Student: Which surface of the target, the protein ApaG, does this nanobody cover?

Tutor: It covers a face of beta strands and adjoining loops, with an acidic stretch, a hydrophobic patch and a cluster of aromatic side chains beside an arginine. All structures and outcomes here come from computation, not from experiment.

Student: The target sequence is: MDGLKYKAITGSVQVIVETEYEPDRSCEEEGEHFWAYHIEIHNLGQSDIQLRARYWRIVDGMGRVHEVRGRGVVGEEPLIEAGDWYSYSSGCPLSSDSGIMSGHFEMEADDGSLFEVVIPSFSLDLPDQIVTLN

The starting binder is: EVQLLESGGGLVQPGGSLRLSCAASGFISRFDDMYWVRQAPGKGPEWVSTILGINGRTYYADSVKGRFTISRDNSKNTLYLQMNSLRAEDTAVYYCAKREPGPFDTYSDYRGQGTLVTVSS

Backbone model:
């Protein structure tokens, strides 16, 4: 599954996500799994925007729902200039071997108004190689 | 668990060169960023250089730009800092560090034990 990218556009803002399962931070015996995700936010518009908050909804392989809200991302509220992009990496722990993440960012336009930018839904799955080793 | 071990420090004359190495003994994700921080005697830590995991893009503090080069060799799981045109003010303990993804848009930082670089005539 290497190279799979999930994309969504809200107005003139594009969000791109890719994921990677992290075996060294996972423990199949304990039912603990960790995926990294990398997010790029492209401002294809004509004016600057600033990321203020994020919302995540996570549904695991057993149907359990977890929601996360918070100010900024990775300790920042980045200003994304017109025509530019911002990227960061973070992760998702699950107590199941699969799940789905979805959500949005809350952005501030240059006039101070707030708007939501959709984060594409993406799956968290074990790679085939991990399945065969277990 | 990841362990970071710096090496390559030592005594060098002003204008000289030195290459620091940082061996990682665990899994390093391509989403992990690697960086160098230094701490001179009696001063707080100073960020030196970063190399991003996802795309290999590099960044440098103004004080070292044009003189230092950060690089990594994924096949050896090793980070490097090539230091040229060394000055007395580069004297410091140099720490290799990793920023790894934390949960839900957080992160964690890990640092090694450091290696001493002394620039003196």
């Amino acid at each position: 599954m290497d190279g799979l990218k999930y994309k969504a556009i809200t107005g003139s803002v594009q969000v791109i996500v890719e994921t990677e399962y992290e075996p060294d931070r996972s423990c199949e015996e304990e039912g603990e799994h960790f995926w990294a995700y990398h997010i790029e936010i492209h401002n294809l518009g004509q004016s600057d925007i600033q990321l203020r908050a994020r919302y995540w909804r996570i549904v695991d392989g057993m149907g359990r729902v977890h929601e996360v809200r918070g100010r900024g991302v990775v300790g920042e509220e980045p200003l994304i200039e017109a025509g530019d992009w911002y990227s960061y990496s973070s992760g998702c722990p699950l107590s199941s071997d699969s799940g789905i993440m979805s959500g949005h960012f809350e952005m501030e336009a240059d006039d101070g108004s707030l708007f939501e930018v959709v984060i594409p839904s993406f799956s968290l799955d074990l790679p085939d190689q991990i399945v065969t080793l277990n | 668990e990841v362990q970071l071990l710096e090496s390559g420090g030592g005594l060098v004359q002003p204008g000289g060169s030195l290459r620091l190495s940082c061996a990682a003994s665990g899994f390093i994700s391509r989403f992990d960023d690697m960086y160098w921080v230094r701490q001179a005697p009696g001063k707080g830590p100073e960020w030196v250089s970063t190399i991003l995991g996802i795309n290999g893009r590099t960044y440098y503090a103004d004080s070292v730009k044009g003189r230092f080069t950060i690089s990594r060799d994924n096949s050896k799981n090793t980070l490097y800092l090539q230091m040229n045109s060394l000055r007395a003010e580069d004297t410091a303990v140099y720490y290799c560090a990793k920023r790894e993804p934390g949960p839900f848009d957080t992160y964690s930082d890990y640092r090694g034990q450091g290696t001493l670089v002394t620039v003196s005539s």

Numbering runs sequentially along each chain, without an antibody scheme. For the first step, is the Leu52Ala+Pro103Ala+Ser108Thr variant predicted to be the better binder?

Tutor: Yes, predicted better, and it becomes the current lead. In CDR3, Ala103 rests against the target's Pro93, as the proline does. Binder positions 52 in CDR2 and 108 in CDR3 have no lasting contact either way. Elsewhere, binder Phe31 leaves target Glu18, and binder Asp32 no longer sits near the like charge of target Glu22. Less repulsion may help, but no single replacement can take the credit.

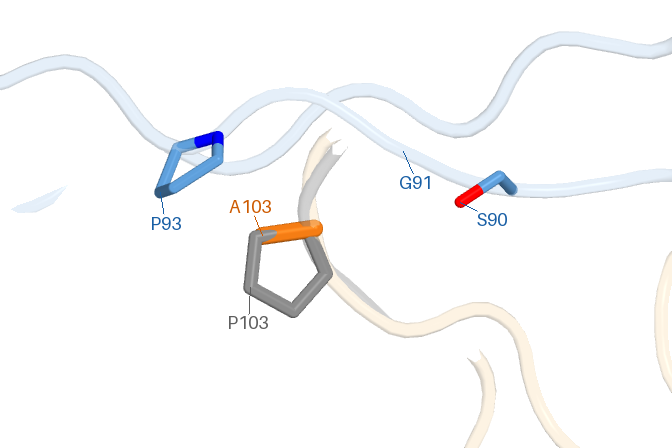
Pro103Ala is shown with target Ser90, Gly91 and Pro93, the old side chain gray, the new one orange and the target's residues blue. The close-ups each come from a single predicted structure, whose polar contacts are dashed; some don't hold up in repeat predictions, and the text doesn't count them.

Student: Gain, loss or no change from Thr106Asn?

Tutor: A large predicted loss. This CDR3 position trades a backbone hydrogen bond to target Ser90 for a hydrogen bond to target Arg54. CDR1 also loses contacts with the target's Glu18, Glu22 and Asp24, so the new bond may come at the cost of shifting the binder.

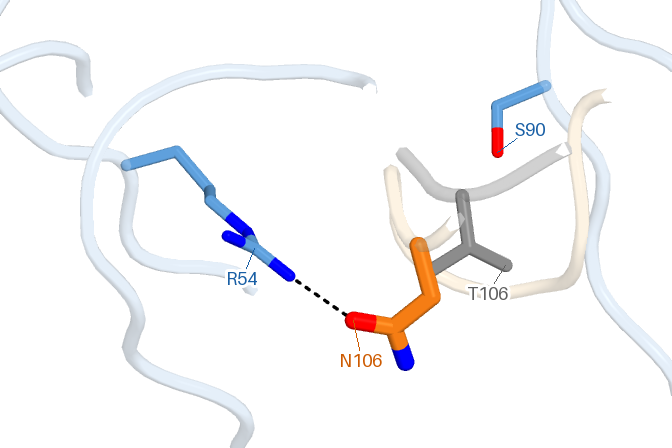
Thr106Asn is shown with target Arg54 and Ser90.

Student: After Pro101His, does the binder attach better than before?

Tutor: No, it is predicted to attach less well. The histidine keeps this CDR3 proline's contacts with target Arg25, Ser89 and Ser90 and adds hydrogen bonds to Glu22 and Arg25. However, CDR1 loses its bonds to target Glu18 and Glu22. Proline's rigid ring may be worth more than extra hydrogen bonds.

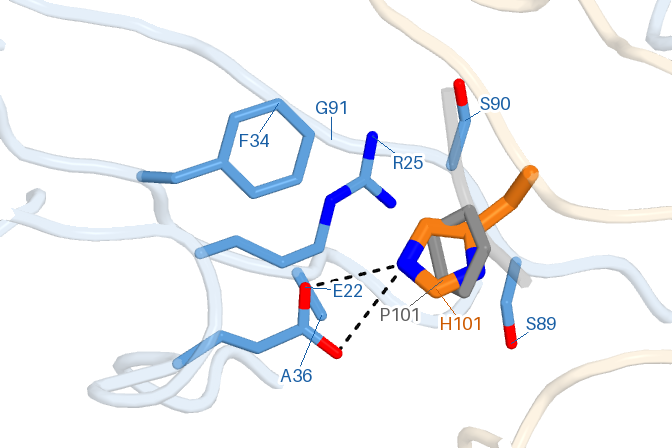
Pro101His is shown with target Glu22, Arg25, Ser89 and Ser90.

Student: Does the Gly102His+Phe104His+Thr106Met variant hold on more tightly?

Tutor: Seemingly not; its predicted grip loosens greatly, and it has no reliable placement. In the current lead, all three CDR3 residues hydrogen-bond through their backbones to target Ser90 or Gly91, and Phe104 nestles among the target's Ile58, His66, Val68, Cys92, Pro93 and Met101. A polar histidine probably suits that mostly greasy patch poorly, though the replacements cannot be judged separately.

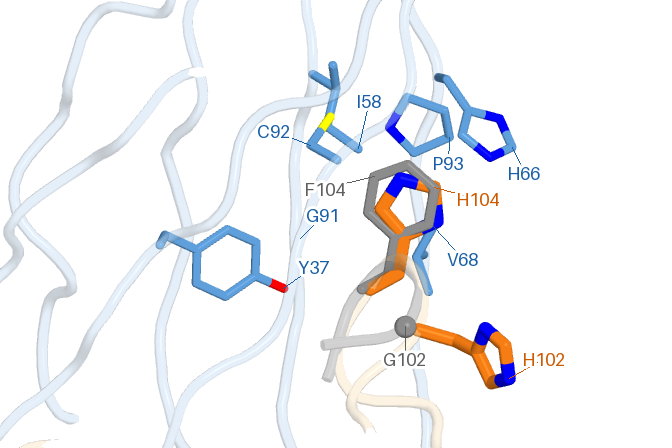
Phe104His+Gly102His is shown with target Ile58, His66, Val68, Gly91 and Pro93.

Student: Say whether Phe31Lys raises binding.

Tutor: It doesn't; it lowers predicted binding sharply. The CDR1 phenylalanine lies across the target's Glu20, Ala36, Tyr37, His38 and Ser89, whereas lysine finds no stable partner despite the acids nearby. This spot appears to want a broad, flat ring.

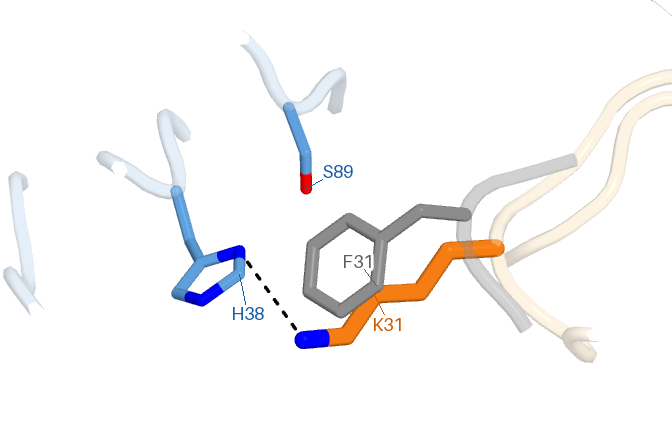
Phe31Lys is shown with target His38 and Ser89, the old binder laid onto the new pose.

Student: Is Ser29Thr+Phe104Gln+Asp105Pro predicted to make a better binder?

Tutor: No, predicted far worse, with no dependable bound structure. In the current lead, Ser29 hydrogen-bonds to target Glu22 and Phe104 covers the hydrophobic patch. Binder Asp105 forms a salt bridge with target Arg54 and hydrogen bonds with Tyr37, Trp56 and Tyr88. Proline has neither a carboxylate nor a backbone NH, and glutamine is polar, so several causes are plausible.

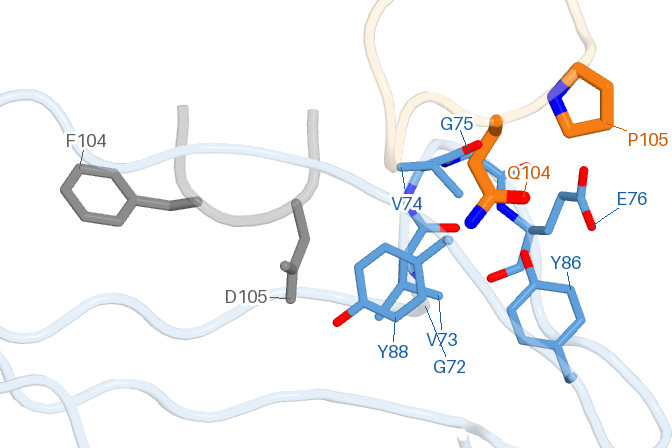
Phe104Gln+Asp105Pro is shown with target Val73, Val74 and Tyr88, the variant laid onto the earlier design's pose.

Student: Gain, loss or no change from Thr108Arg?

Tutor: A predicted gain, making this the current lead. Neither threonine nor the longer, positively charged arginine keeps in touch with the target from this CDR3 position, so the contacts don't explain it.

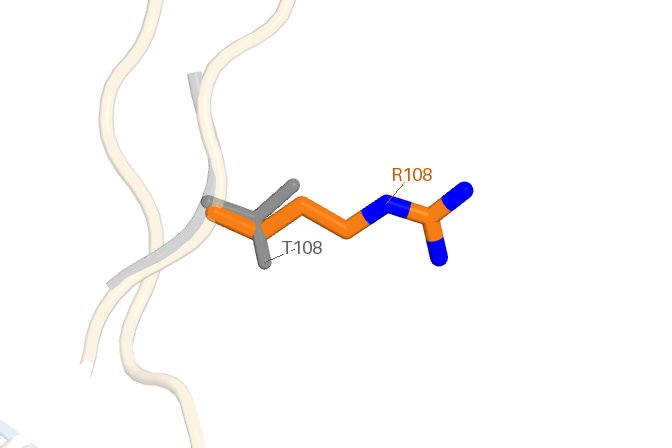
Thr108Arg is shown with no target residue close enough to draw.

Student: Does the binder attach better after Ile54Ser+Pro101Trp+Phe104Glu?

Tutor: No, it is expected to attach far less well, and its position is uncertain. In the current lead, Ile54 of CDR2 touches target Glu18 and His38, and Pro101 sits against target Phe34 and Ser90. This step shrinks the first, enlarges the second and puts a charge where Phe104 meets the hydrophobic patch. Any of these could hurt.

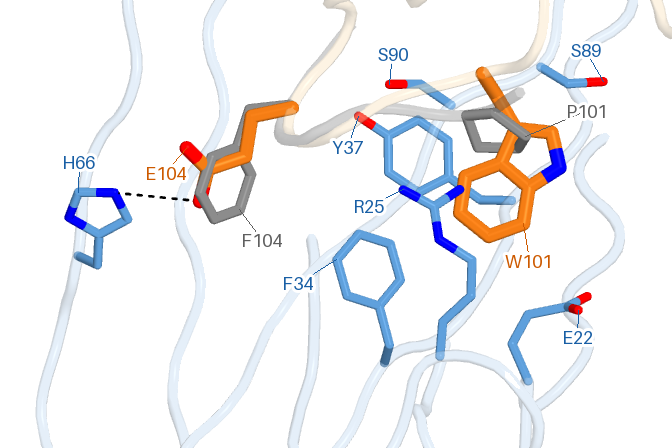
Phe104Glu+Pro101Trp is shown with target Arg25, Phe34, Tyr37, His66 and Ser90.

Student: Does the Arg99Val variant hold the target more tightly?

Tutor: Seemingly not; its modelled grip is much looser. The CDR3 arginine only grazes target Val74, and valine makes no lasting contact. Yet CDR1 rearranges: Phe27 gains contacts, while Ser29 releases target Glu22, and Arg30 and Phe31 release target Glu20. The arginine may support the shape of the binding loops.

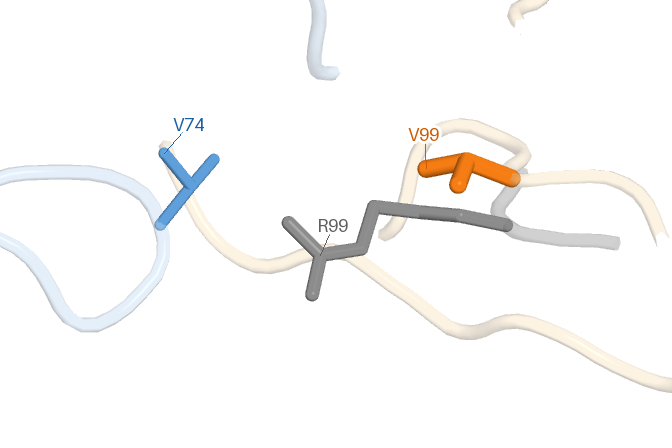
Arg99Val is shown with target Val74.

Student: Say whether Pro101Ser raises binding.

Tutor: It doesn't; computed binding falls steeply. Serine still touches target Ser90 and hydrogen-bonds to the backbone of Ser89, but gives up proline's contacts with Arg25 and Phe34. Binder Thr106 loses its bond to target Ser90, and new CDR2 contacts don't compensate. Again, proline seems to hold CDR3 in a useful shape.

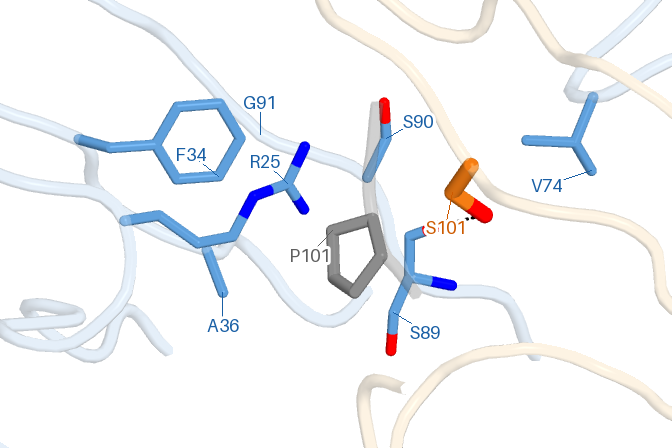
Pro101Ser is shown with target Arg25, Phe34, Ser89 and Ser90.

Student: Is the Gly53Leu variant predicted to be the better binder?

Tutor: Yes, predicted better, and it becomes the current lead. Neither residue at this CDR2 position steadily touches the target, though binder Phe27 now leans on target Glu22. Leucine may stiffen a loop that glycine leaves flexible, but that is an inference.

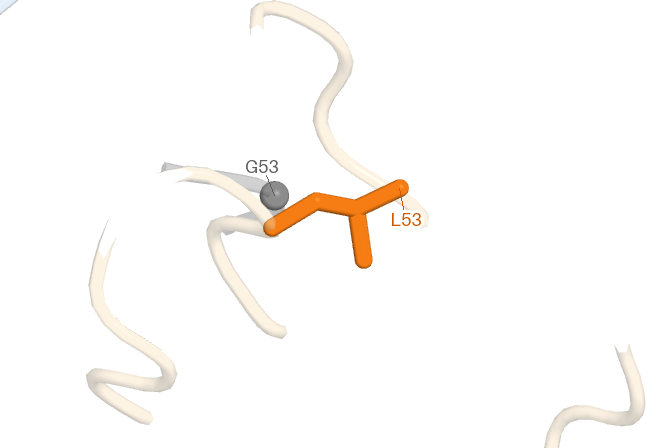
Gly53Leu is shown with no target residue near enough to draw.

Student: Gain, loss or no change from Asp105Trp?

Tutor: A large computed loss. The aspartate's salt bridge to target Arg54 and its whole hydrogen-bond network vanish, leaving tryptophan against target Val68 alone. Although lined with aromatic rings, this site apparently wants a small acid that accepts hydrogen bonds from their OH and NH groups.

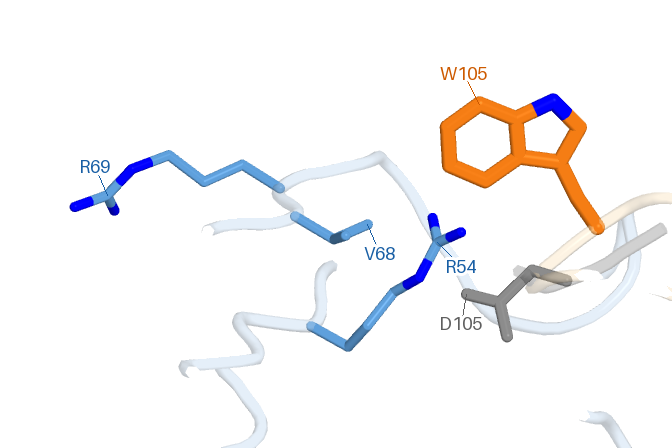
Asp105Trp is shown with target Arg54, Val68 and Arg69, the old binder laid onto the new pose.

Student: After Phe27Arg+Pro101Glu+Ala103Ser, does the binder attach better?

Tutor: No, it is predicted to attach far less well. Binder Arg27 forms salt bridges with target Glu22 and Asp24, which the phenylalanine simply touches, but also approaches the positive target Arg25. Binder Glu101 pairs with that arginine but sits near the negative Glu22. Ser103 keeps alanine's contact with target Pro93. Repulsion or the missing proline may outweigh the new salt bridges; this step cannot separate them.

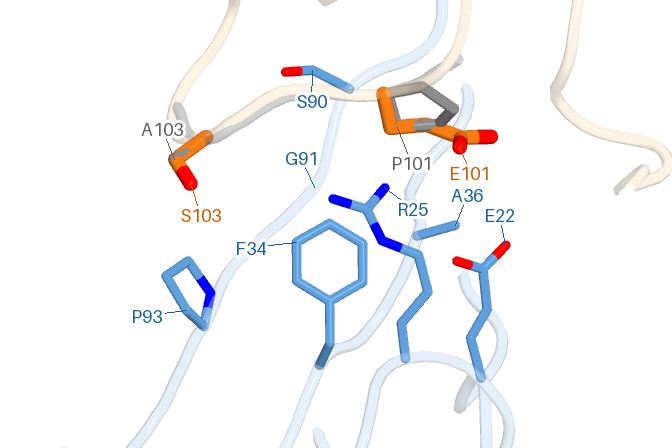
Pro101Glu+Ala103Ser is shown with target Glu22, Arg25, Phe34 and Pro93.

Student: Does the Ile54His variant hold on more tightly?

Tutor: Seemingly not; its predicted grip loosens. Isoleucine reaches from CDR2 to both Glu18 and His38 on the target, while histidine touches only His38. A branched, nonpolar side chain probably fits there better.

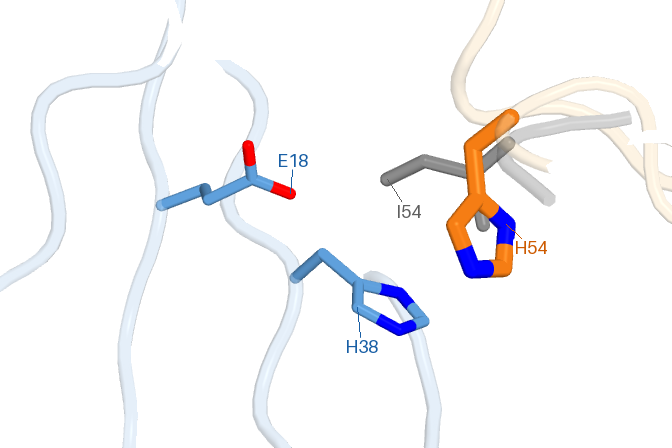
Ile54His is shown with target Glu18 and His38.

Student: Say whether Phe27Tyr+Phe31Arg+Asp105Phe raises binding.

Tutor: It doesn't; predicted binding drops greatly, and no trustworthy bound arrangement emerges. Tyrosine adds a hydroxyl to the ring beside target Glu22 and Asp24. The other replacements remove the ring lying on the target's strands and the acid paired with its Arg54. Positions 31 and 105 each fare badly when changed alone, so both are likely contributors.

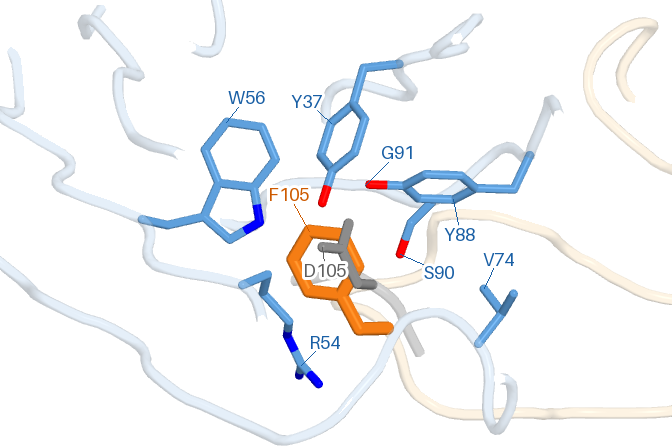
Asp105Phe is shown with target Tyr37, Arg54, Trp56 and Tyr88, the variant laid onto the earlier design's pose.

Student: Which design is best overall?

Tutor: The one carrying Leu52Ala+Gly53Leu+Pro103Ala+Ser108Arg. It is predicted to bind far better than the start, with a confidently modelled interface. Its sequence is: EVQLLESGGGLVQPGGSLRLSCAASGFISRFDDMYWVRQAPGKGPEWVSTIALINGRTYYADSVKGRFTISRDNSKNTLYLQMNSLRAEDTAVYYCAKREPGAFDTYRDYRGQGTLVTVSS

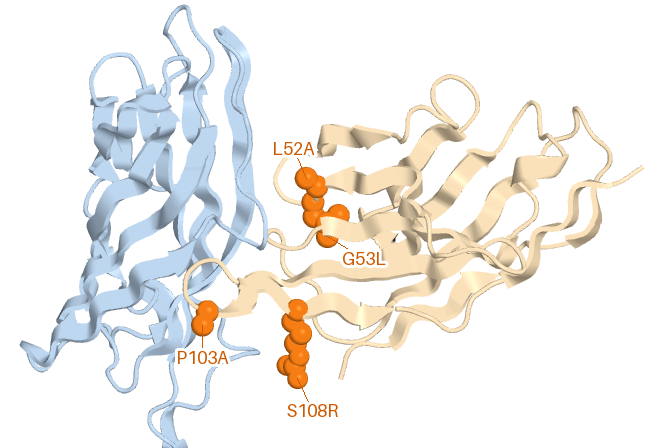
The whole final complex is shown with the target pale blue, the binder pale orange and side chains that differ from the start as orange spheres.

Student: So what does this target want from a binder?

Tutor: The predictions favor a CDR3 with rigid Pro101, a small acid at 105 for the target's Arg54 and aromatic cluster, and Thr106 bonding through its backbone to target Ser90. Binder Gly102 against the strand and Phe104 on the hydrophobic patch also look important, though they change only alongside other replacements. The predictions further favor an aromatic ring at binder position 31, a branched nonpolar residue at 54, and keeping Arg99 despite its faint contact.

They disfavor bulk at 105, a positive charge at 31, and replacements that pull binder Ser29 and Arg30 off the target's acidic stretch. Extra hydrogen bonds or salt bridges do not ensure a predicted gain. The favored steps leave the main contacts intact and alter their surroundings, as with leucine at 53 and arginine at 108.